# Side-chain swaps in a minibinder against a WXG100 family protein

The target is a WXG100 family type VII secretion target from Ilumatobacter sp.

Target sequence: MPAPAGASSSYSPELRRRADHLVELAAEIERTVVLRLPDVVAAADAGWSGRRARLCEHMLETNLHQLHRAADELRHTARRFRQRADDLDAALLRQAA

Starting binder sequence: KKSKKFKKKFKKWYKEAKQVLKKAIEKVINDEELKKKALKAINLAFEVLYAFFEFLYSFGEDDEEGKEIEEWLKELSEIKEKFKKA

Co-folded model of the target and the binder:
């Protein structure tokens, strides 16, 4: 079965490809932003003291939590795409029988 | 001194994060179904980055530092607007 280039489709291979893209985006948000941001905070702590540093740490912790949530939503959506793909495959197999 | 080290690490991180997010968004932006599903999460990621930049901007007293942060915020806003409009 040929893969449609740029075409919108609800058939199983396209849904799985969409899910892969969402998982990739989630992973990139976490890898580049979430994992690297604590190193940036550590550099700030070395140069800042007292209340200013604590306010910065609190803001960054809140932002990291929100970014984790955003990545989780992308993965959740990807799982829904995969479930739709599984349902379509199952329906096609029943029809072919 | 210490502020210099922070800015250097942040600038490096920003360049890497920007490039990775741009590439990932390009894969999503041409698929309307995928774009609709990813829009909320991508907007959250941009809003978090905006909040962090604005926090940094409030501590920048150097005219050059303030201008650099403004340019980063503008660049990020343009990427976000392209994503929303496509």
């Amino acid at each position: 079965m040929p893969a449609p280039a740029g075409a919108s489709s609800s058939y199983s291979p396209e849904l799985r490809r969409r899910a892969d893209h969402l998982v990739e985006l989630a992973a990139e948000i976490e890898r580049t932003v979430v994992l690297r941001l604590p190193d940036v905070v550590a550099a700030a702590d070395a140069g800042w003291s007292g209340r200013r540093a604590r306010l910065c740490e609190h803001m960054l912790e809140t932002n990291l939590h929100q970014l984790h949530r955003a990545a989780d939503e992308l993965r959740h959506t990807a799982r829904r795409f995969r479930q739709r793909a599984d349902d379509l495959d199952a329906a096609l197999l029943r029809q072919a029988a | 001194k210490k502020s210099k080290k922070f800015k250097k690490k942040f600038k490096k991180w920003y360049k890497e994060a920007k490039q990775v997010l741009k590439k990932a968004i390009e894969k999503v932006i041409n698929d309307e179904e995928l774009k609709k599903k990813a829009l909320k999460a991508i907007n959250l990621a941009f809003e978090v980055l905006y909040a962090f930049f604005e926090f940094l901007y409030s501590f920048g007293e150097d005219d050059e530092e303030g201008k650099e942060i403004e340019e980063w915020l503008k660049e990020l806003s343009e990427i976000k607007e392209k994503f929303k409009k496509a």

All structures and effects reported here are computed predictions, plausible but untested by experiment.

## D31S and A38Y

The binder's loop residue Asp31 forms a salt bridge with the target's Arg18, while Ala38, in the second helix, grazes the target's Leu22, Leu25 and Leu74. Predicted affinity decreases, and the starting sequence remains the working design. The variant has no reliable pose, so any explanation is tentative: serine gives up a charge pair, and tyrosine may be too large for the space among the leucines.

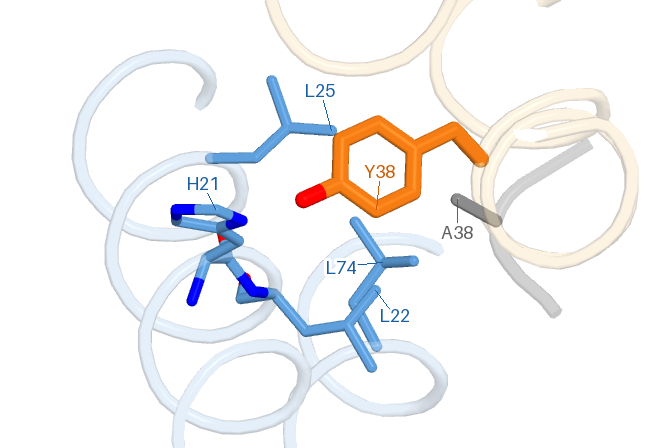
A38Y beside the target's His21, Leu22, Leu25 and Leu74, with the old side chain gray, the new one orange and target residues blue. In every panel, a dashed line is a polar contact in that particular model; only those that persist from model to model count as bonds in the text.

## K7I and F52Y

Binder Lys7 makes no lasting contact, whereas Phe52 rests against the target's Leu37, Met59 and Leu60. These swaps are predicted to destabilize the complex and are dropped. The binder's placement becomes uncertain, possibly because the tyrosine hydroxyl suits this nonpolar patch poorly.

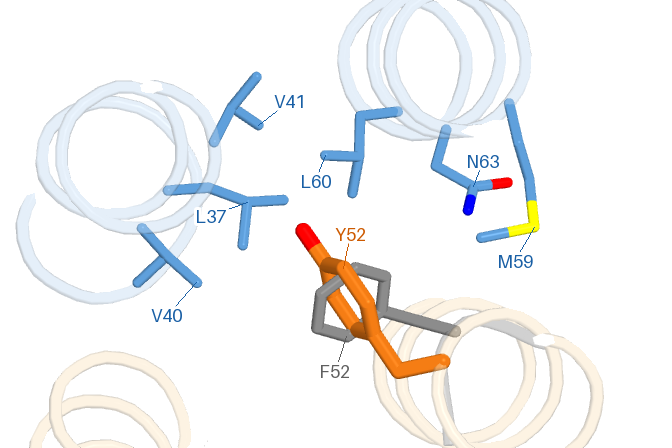
F52Y, superimposed on the working design's pose, near target Leu37, Met59 and Leu60.

## F6M and W13L

In the binder's first helix, Phe6 contacts the target's Val40, Ala44 and Trp48. Binder Trp13 hydrogen-bonds to the backbone of target Thr32 and covers Val33, Arg36, Leu37 and Val40. Predicted affinity increases greatly, and this variant becomes the working design.

Met6 keeps the same partners, while Leu13 retains only Arg36 and Leu37. Binder Lys9 now reaches target Val40, Phe10 reaches Leu37, and Glu16 gains a salt bridge with Arg31. Slimmer, more flexible side chains may let the helix seat better, although neither swap can be credited alone.

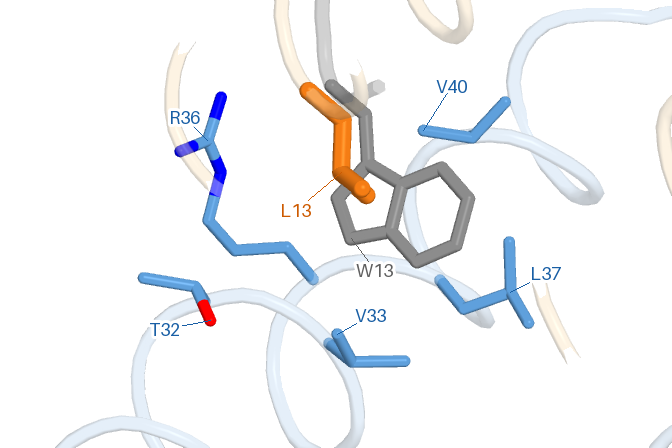
W13L with target Thr32, Val33, Arg36, Leu37 and Val40.

## K2S and A51D

Binder Lys2 lies against the target's Asp45, and Ala51 only brushes its Met59 and Asn63. The pair is predicted to stabilize the complex and enters the working design. Ser2 sits against target Ala44 and Gly47 and hydrogen-bonds to the Gly47 backbone, while Asp51 remains peripheral. A short hydroxyl side chain plausibly suits this exposed backbone, but its effect is not separated from that of Asp51.

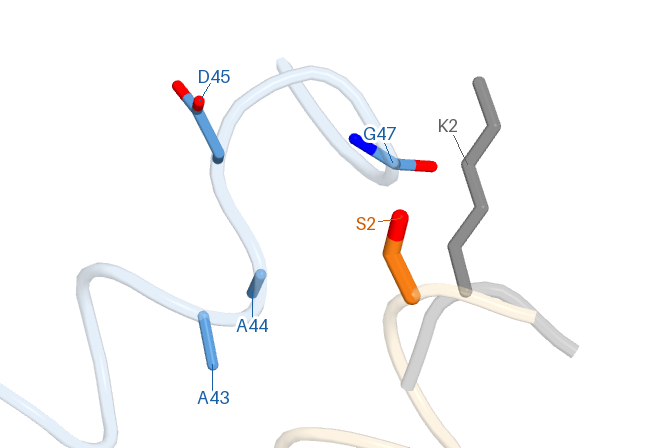
K2S near target Ala44, Asp45 and Gly47.

## F10Y and I42S

The binder's Phe10 touches target Leu37 and Val40, and its Ile42 touches Leu25. A large decrease in predicted affinity rules this variant out. No dependable pose emerges. Both swaps bring hydroxyls to hydrophobic contacts, and serine also removes bulk, either of which could weaken packing.

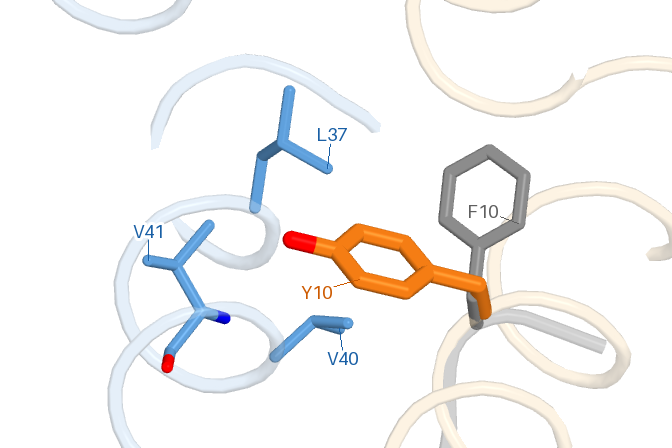
F10Y, overlaid on the working design's pose, with target Leu37, Val40 and Val41.

## K9H and I42M

Binder Lys9 lies across the target's Val40 and Ala43, and Ile42 again starts on Leu25. Predicted affinity decreases, leaving the working design unchanged. His9 keeps the same neighbors, but Met42 has no stable partner. Losing the Leu25 contact may outweigh new packing by binder Leu13 on target Val40 and by Leu21 on Glu28 and Ile29.

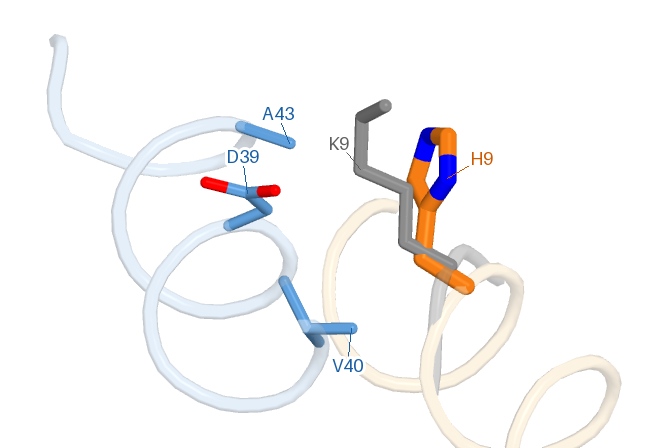
K9H alongside target Asp39, Val40 and Ala43.

## E16L, K37H and A45W

Binder Glu16 forms salt bridges with the target's Arg31 and Arg36. Binder Lys37 is in marginal contact with target Leu74 and Thr77, as Ala45 is with Leu67. Together the swaps are predicted to destabilize the complex, and none is kept.

All add packing: Leu16 on the target's Thr32 and Arg36, His37 on its Leu22, Thr77 and Phe81, and Trp45 on its Leu25, Glu28, Ile29 and Val33. The lost salt bridges may cost more than this returns, or tryptophan may crowd the interface.

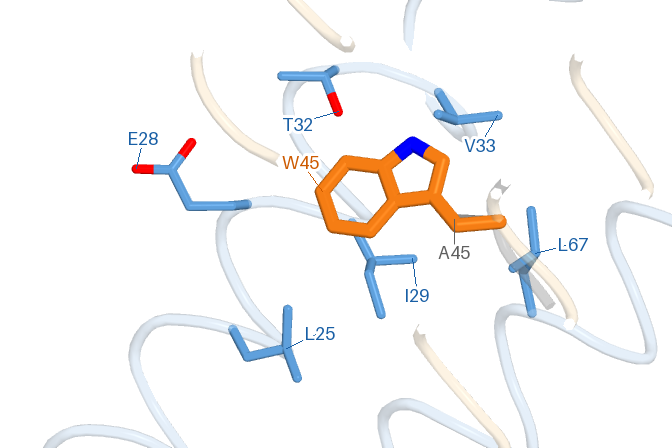
A45W among target Leu25, Glu28, Ile29, Val33 and Leu67.

## V20L and A38S

Binder Val20 meets the target's Glu28 and Thr32, and Ala38 skims its Leu22, Leu25 and Leu74. Predicted affinity is essentially unchanged, so the working design stands. Leu20 extends to target Ile29, and Ser38 stays marginal. Any gain may be offset as binder Met6 and Lys9 leave target Val40 and Phe10 leaves Leu37.

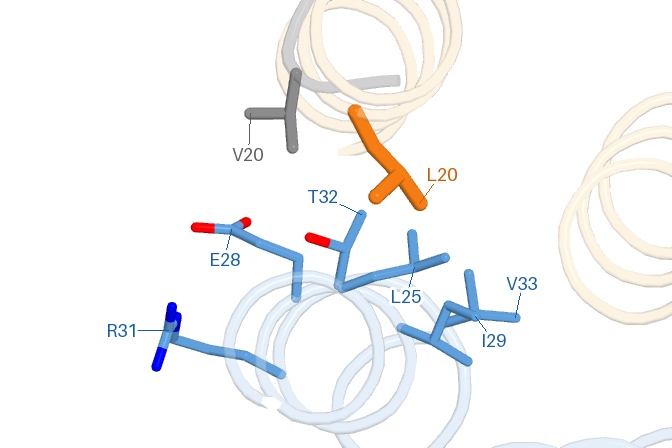
V20L with target Leu25, Glu28, Ile29 and Thr32.

## K9F, K12R and E16T

On the binder, Lys9 contacts target Val40 and Ala43, Lys12 hardly reaches Arg36, and Glu16 pairs with Arg31 and Arg36. The variant is predicted to destabilize the complex strongly and is discarded. Phe9 shifts to the target's Asp39 and Val40, Arg12 finds no consistent partner, and Thr16 touches only Thr32. As with E16L, removing the charge opposite the arginines is a likely contributor.

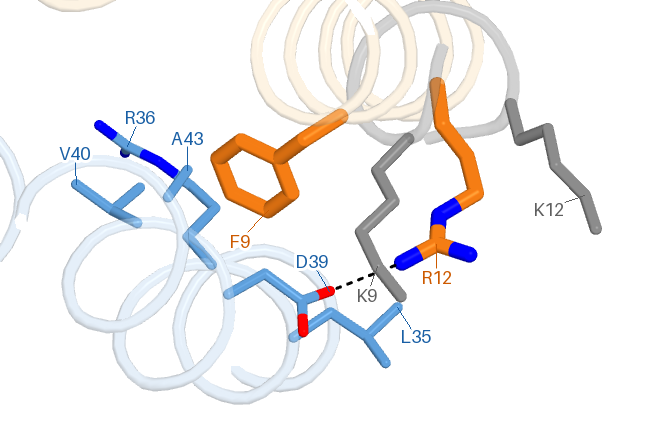
K9F and K12R near target Arg36, Asp39, Val40 and Ala43.

## L44M and A45D

Binder Leu44 rests on the target's Gln66 and Leu67, with Ala45 just reaching Leu67. Predicted affinity decreases sharply, and the swaps are set aside. The model cannot place this variant with confidence. Aspartate would bring a charge next to the target's hydrophobic Ile29 and Leu67, a probable penalty, though Met44 may share responsibility.

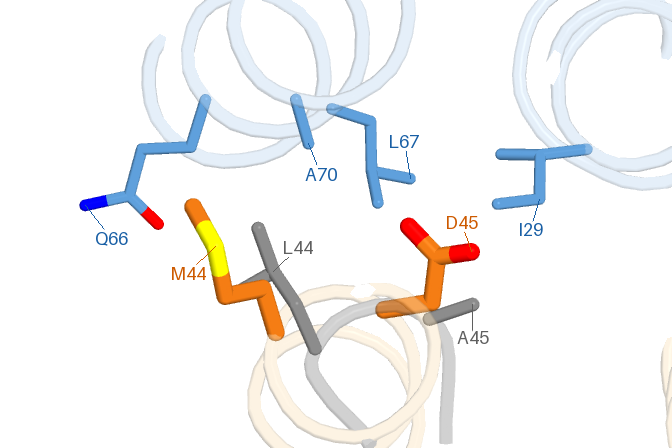
A45D and L44M, superimposed on the working design's pose, with target Ile29, Gln66, Leu67 and Ala70.

## K27E and E33W

The binder's Lys27 forms a salt bridge with target Glu24, and its Glu33 lies against Ser9 and Arg18. Marked destabilization of the complex is predicted, so neither swap is retained. Glu27 contacts the target's His21, Trp33 turns to its Phe81 and Arg84, and the first helix loses packing on target Val40 and Leu37. Reversing the charge near Glu24 probably hurts, as may removing an acid from an arginine-rich area.

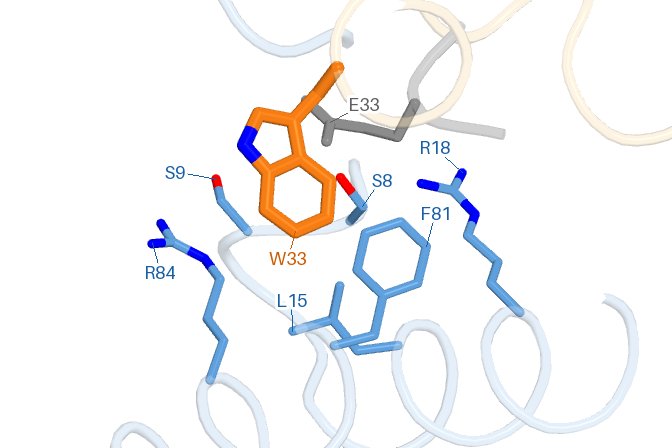
E33W with target Ser9, Arg18, Phe81 and Arg84.

## F10W and L49Y

Binder Phe10 sits on the target's Leu37 and Val40, while Leu49 only grazes Val33. Here predicted affinity decreases substantially, and the working design is retained. Tyr49 hydrogen-bonds to target Thr32 and packs against Val33, but Trp10 makes only glancing contact with Val40 and Trp48. Binder Met6 and Lys9 also slip off Val40. Taken with F10Y, this suggests that the site poorly accommodates rings larger or more polar than phenylalanine.

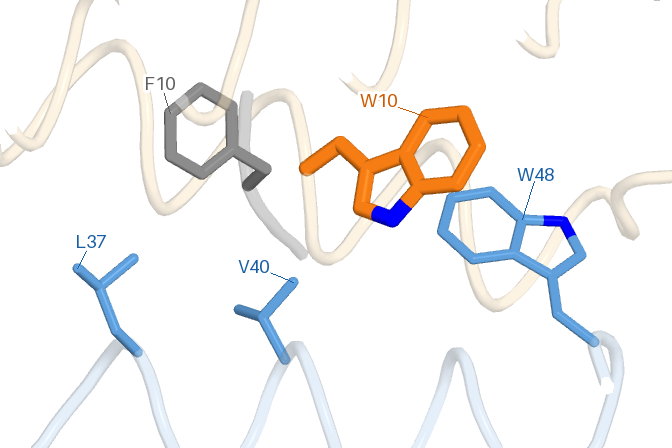
F10W beside target Leu37, Val40 and Trp48.

## K5Y and K27F

Binder Lys5 touches the target's Ala43, and Lys27 pairs with Glu24. These aromatic swaps are predicted to destabilize the complex severely and are not adopted. With no trustworthy pose, the cause is uncertain, but this variant shares the loss of the Lys27 charge with K27E.

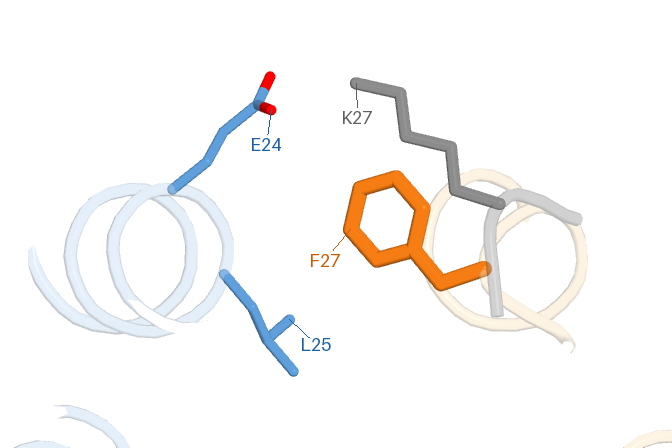
K27F, overlaid on the working design's pose, near target Glu24 and Leu25.

## V48A and F59G

Binder Val48 contacts the target's Asn63 and Leu67, and Phe59 contacts its Trp48 and Arg52. Predicted affinity barely moves, and the working design stays as it is. Ala48 keeps Asn63, while Gly59 has no persistent contact. These side chains may contribute little, or new packing by binder Leu13 and Glu16 on target Thr32 may compensate.

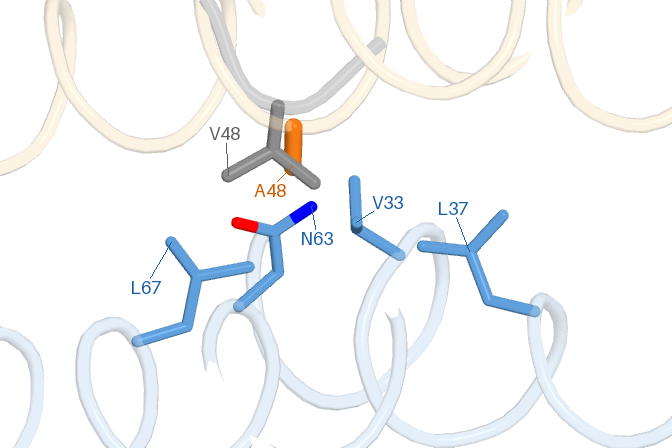
V48A with target Val33, Leu37, Asn63 and Leu67.

## S2D and V48S

Binder Ser2 hydrogen-bonds to the backbone of target Gly47, and Val48 lies against Asn63 and Leu67. Predicted affinity decreases, so both swaps are dropped. Asp2 loses the hydrogen bond and touches target Ala46 instead, and the first helix again sheds contacts with Val40 and Leu37. Ser48 hydrogen-bonds to the side chain and backbone of target Asn63, but this apparently cannot repay those losses or the cost of burying a hydroxyl beside Leu67.

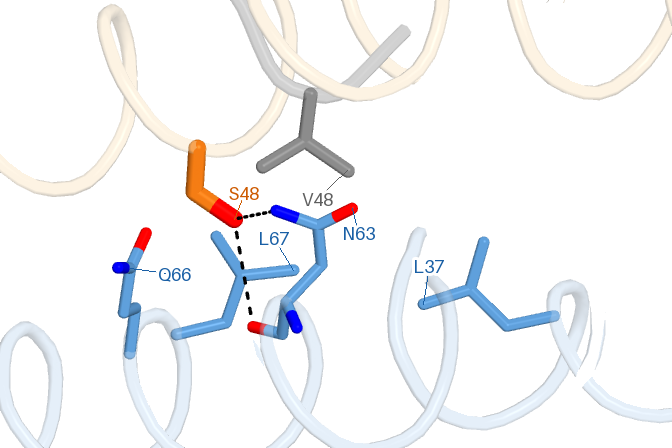
V48S near target Asn63, Gln66 and Leu67.

## V20L, A45V and V48A

Binder Val20 touches the target's Glu28 and Thr32, Ala45 brushes Leu67, and Val48 meets Asn63 and Leu67. The combination is predicted to stabilize the complex and becomes the working design.

Leu20 now covers target Leu25, Glu28 and Ile29, Val45 also reaches Ile29, and Ala48 keeps Asn63. V20L and V48A each appeared earlier in neutral variants, which points to Val45 or to the combination without isolating either. Valine may fill space by Ile29 without the bulk of tryptophan or the charge of aspartate.

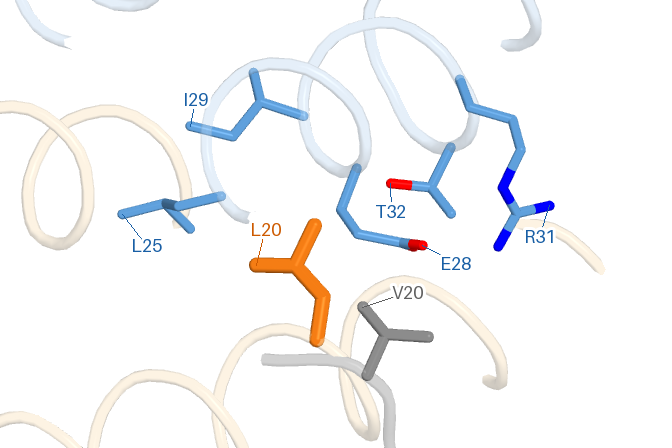
V20L against target Leu25, Glu28 and Ile29.

## The final design

The best design overall carries K2S, F6M, W13L, V20L, A45V, V48A and A51D. Its interface is modelled with confidence, and its predicted affinity is far above that of the start.

Final binder sequence: KSSKKMKKKFKKLYKEAKQLLKKAIEKVINDEELKKKALKAINLVFEALYDFFEFLYSFGEDDEEGKEIEEWLKELSEIKEKFKKA

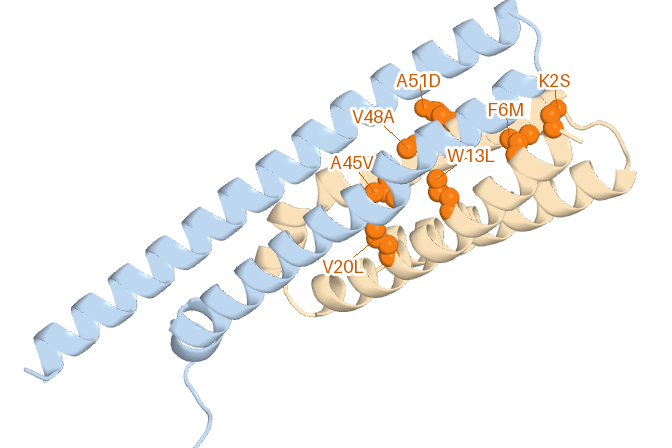
The final complex, with the target pale blue, the binder pale orange and side chains that differ from the start as orange spheres.

## What the predictions favor

Because swaps were made in groups, preferences at single positions are inferences. The predictions favor nonpolar side chains of moderate size along the target's hydrophobic stripe. Binder Met6, Phe10 and Leu13 cover target Ala44, Val40 and Leu37, while Leu20 and Val45 converge on Ile29. Binder Phe52 and Phe55 flank target Met59, and Leu34 rests on Leu22. Alanine suffices at binder position 48, and Phe59 appears dispensable.

Around this core, the predictions favor complementary polar groups: binder Glu16 against target Arg31 and Arg36, Lys27 against Glu24, and Asp31 and Glu33 near Arg18 and Arg84. A small hydrogen-bond donor at binder position 2 suits the target's Gly47 backbone.

The changes to avoid are removing those charges, placing bulky rings at binder positions 10, 13, 38 or 45, replacing Ile42 with serine or methionine, and putting polar groups at positions 45 or 52. Extra local packing or hydrogen bonding does not raise predicted affinity in variants that also give up the arginine salt bridges or loosen the first helix from the target's Val40.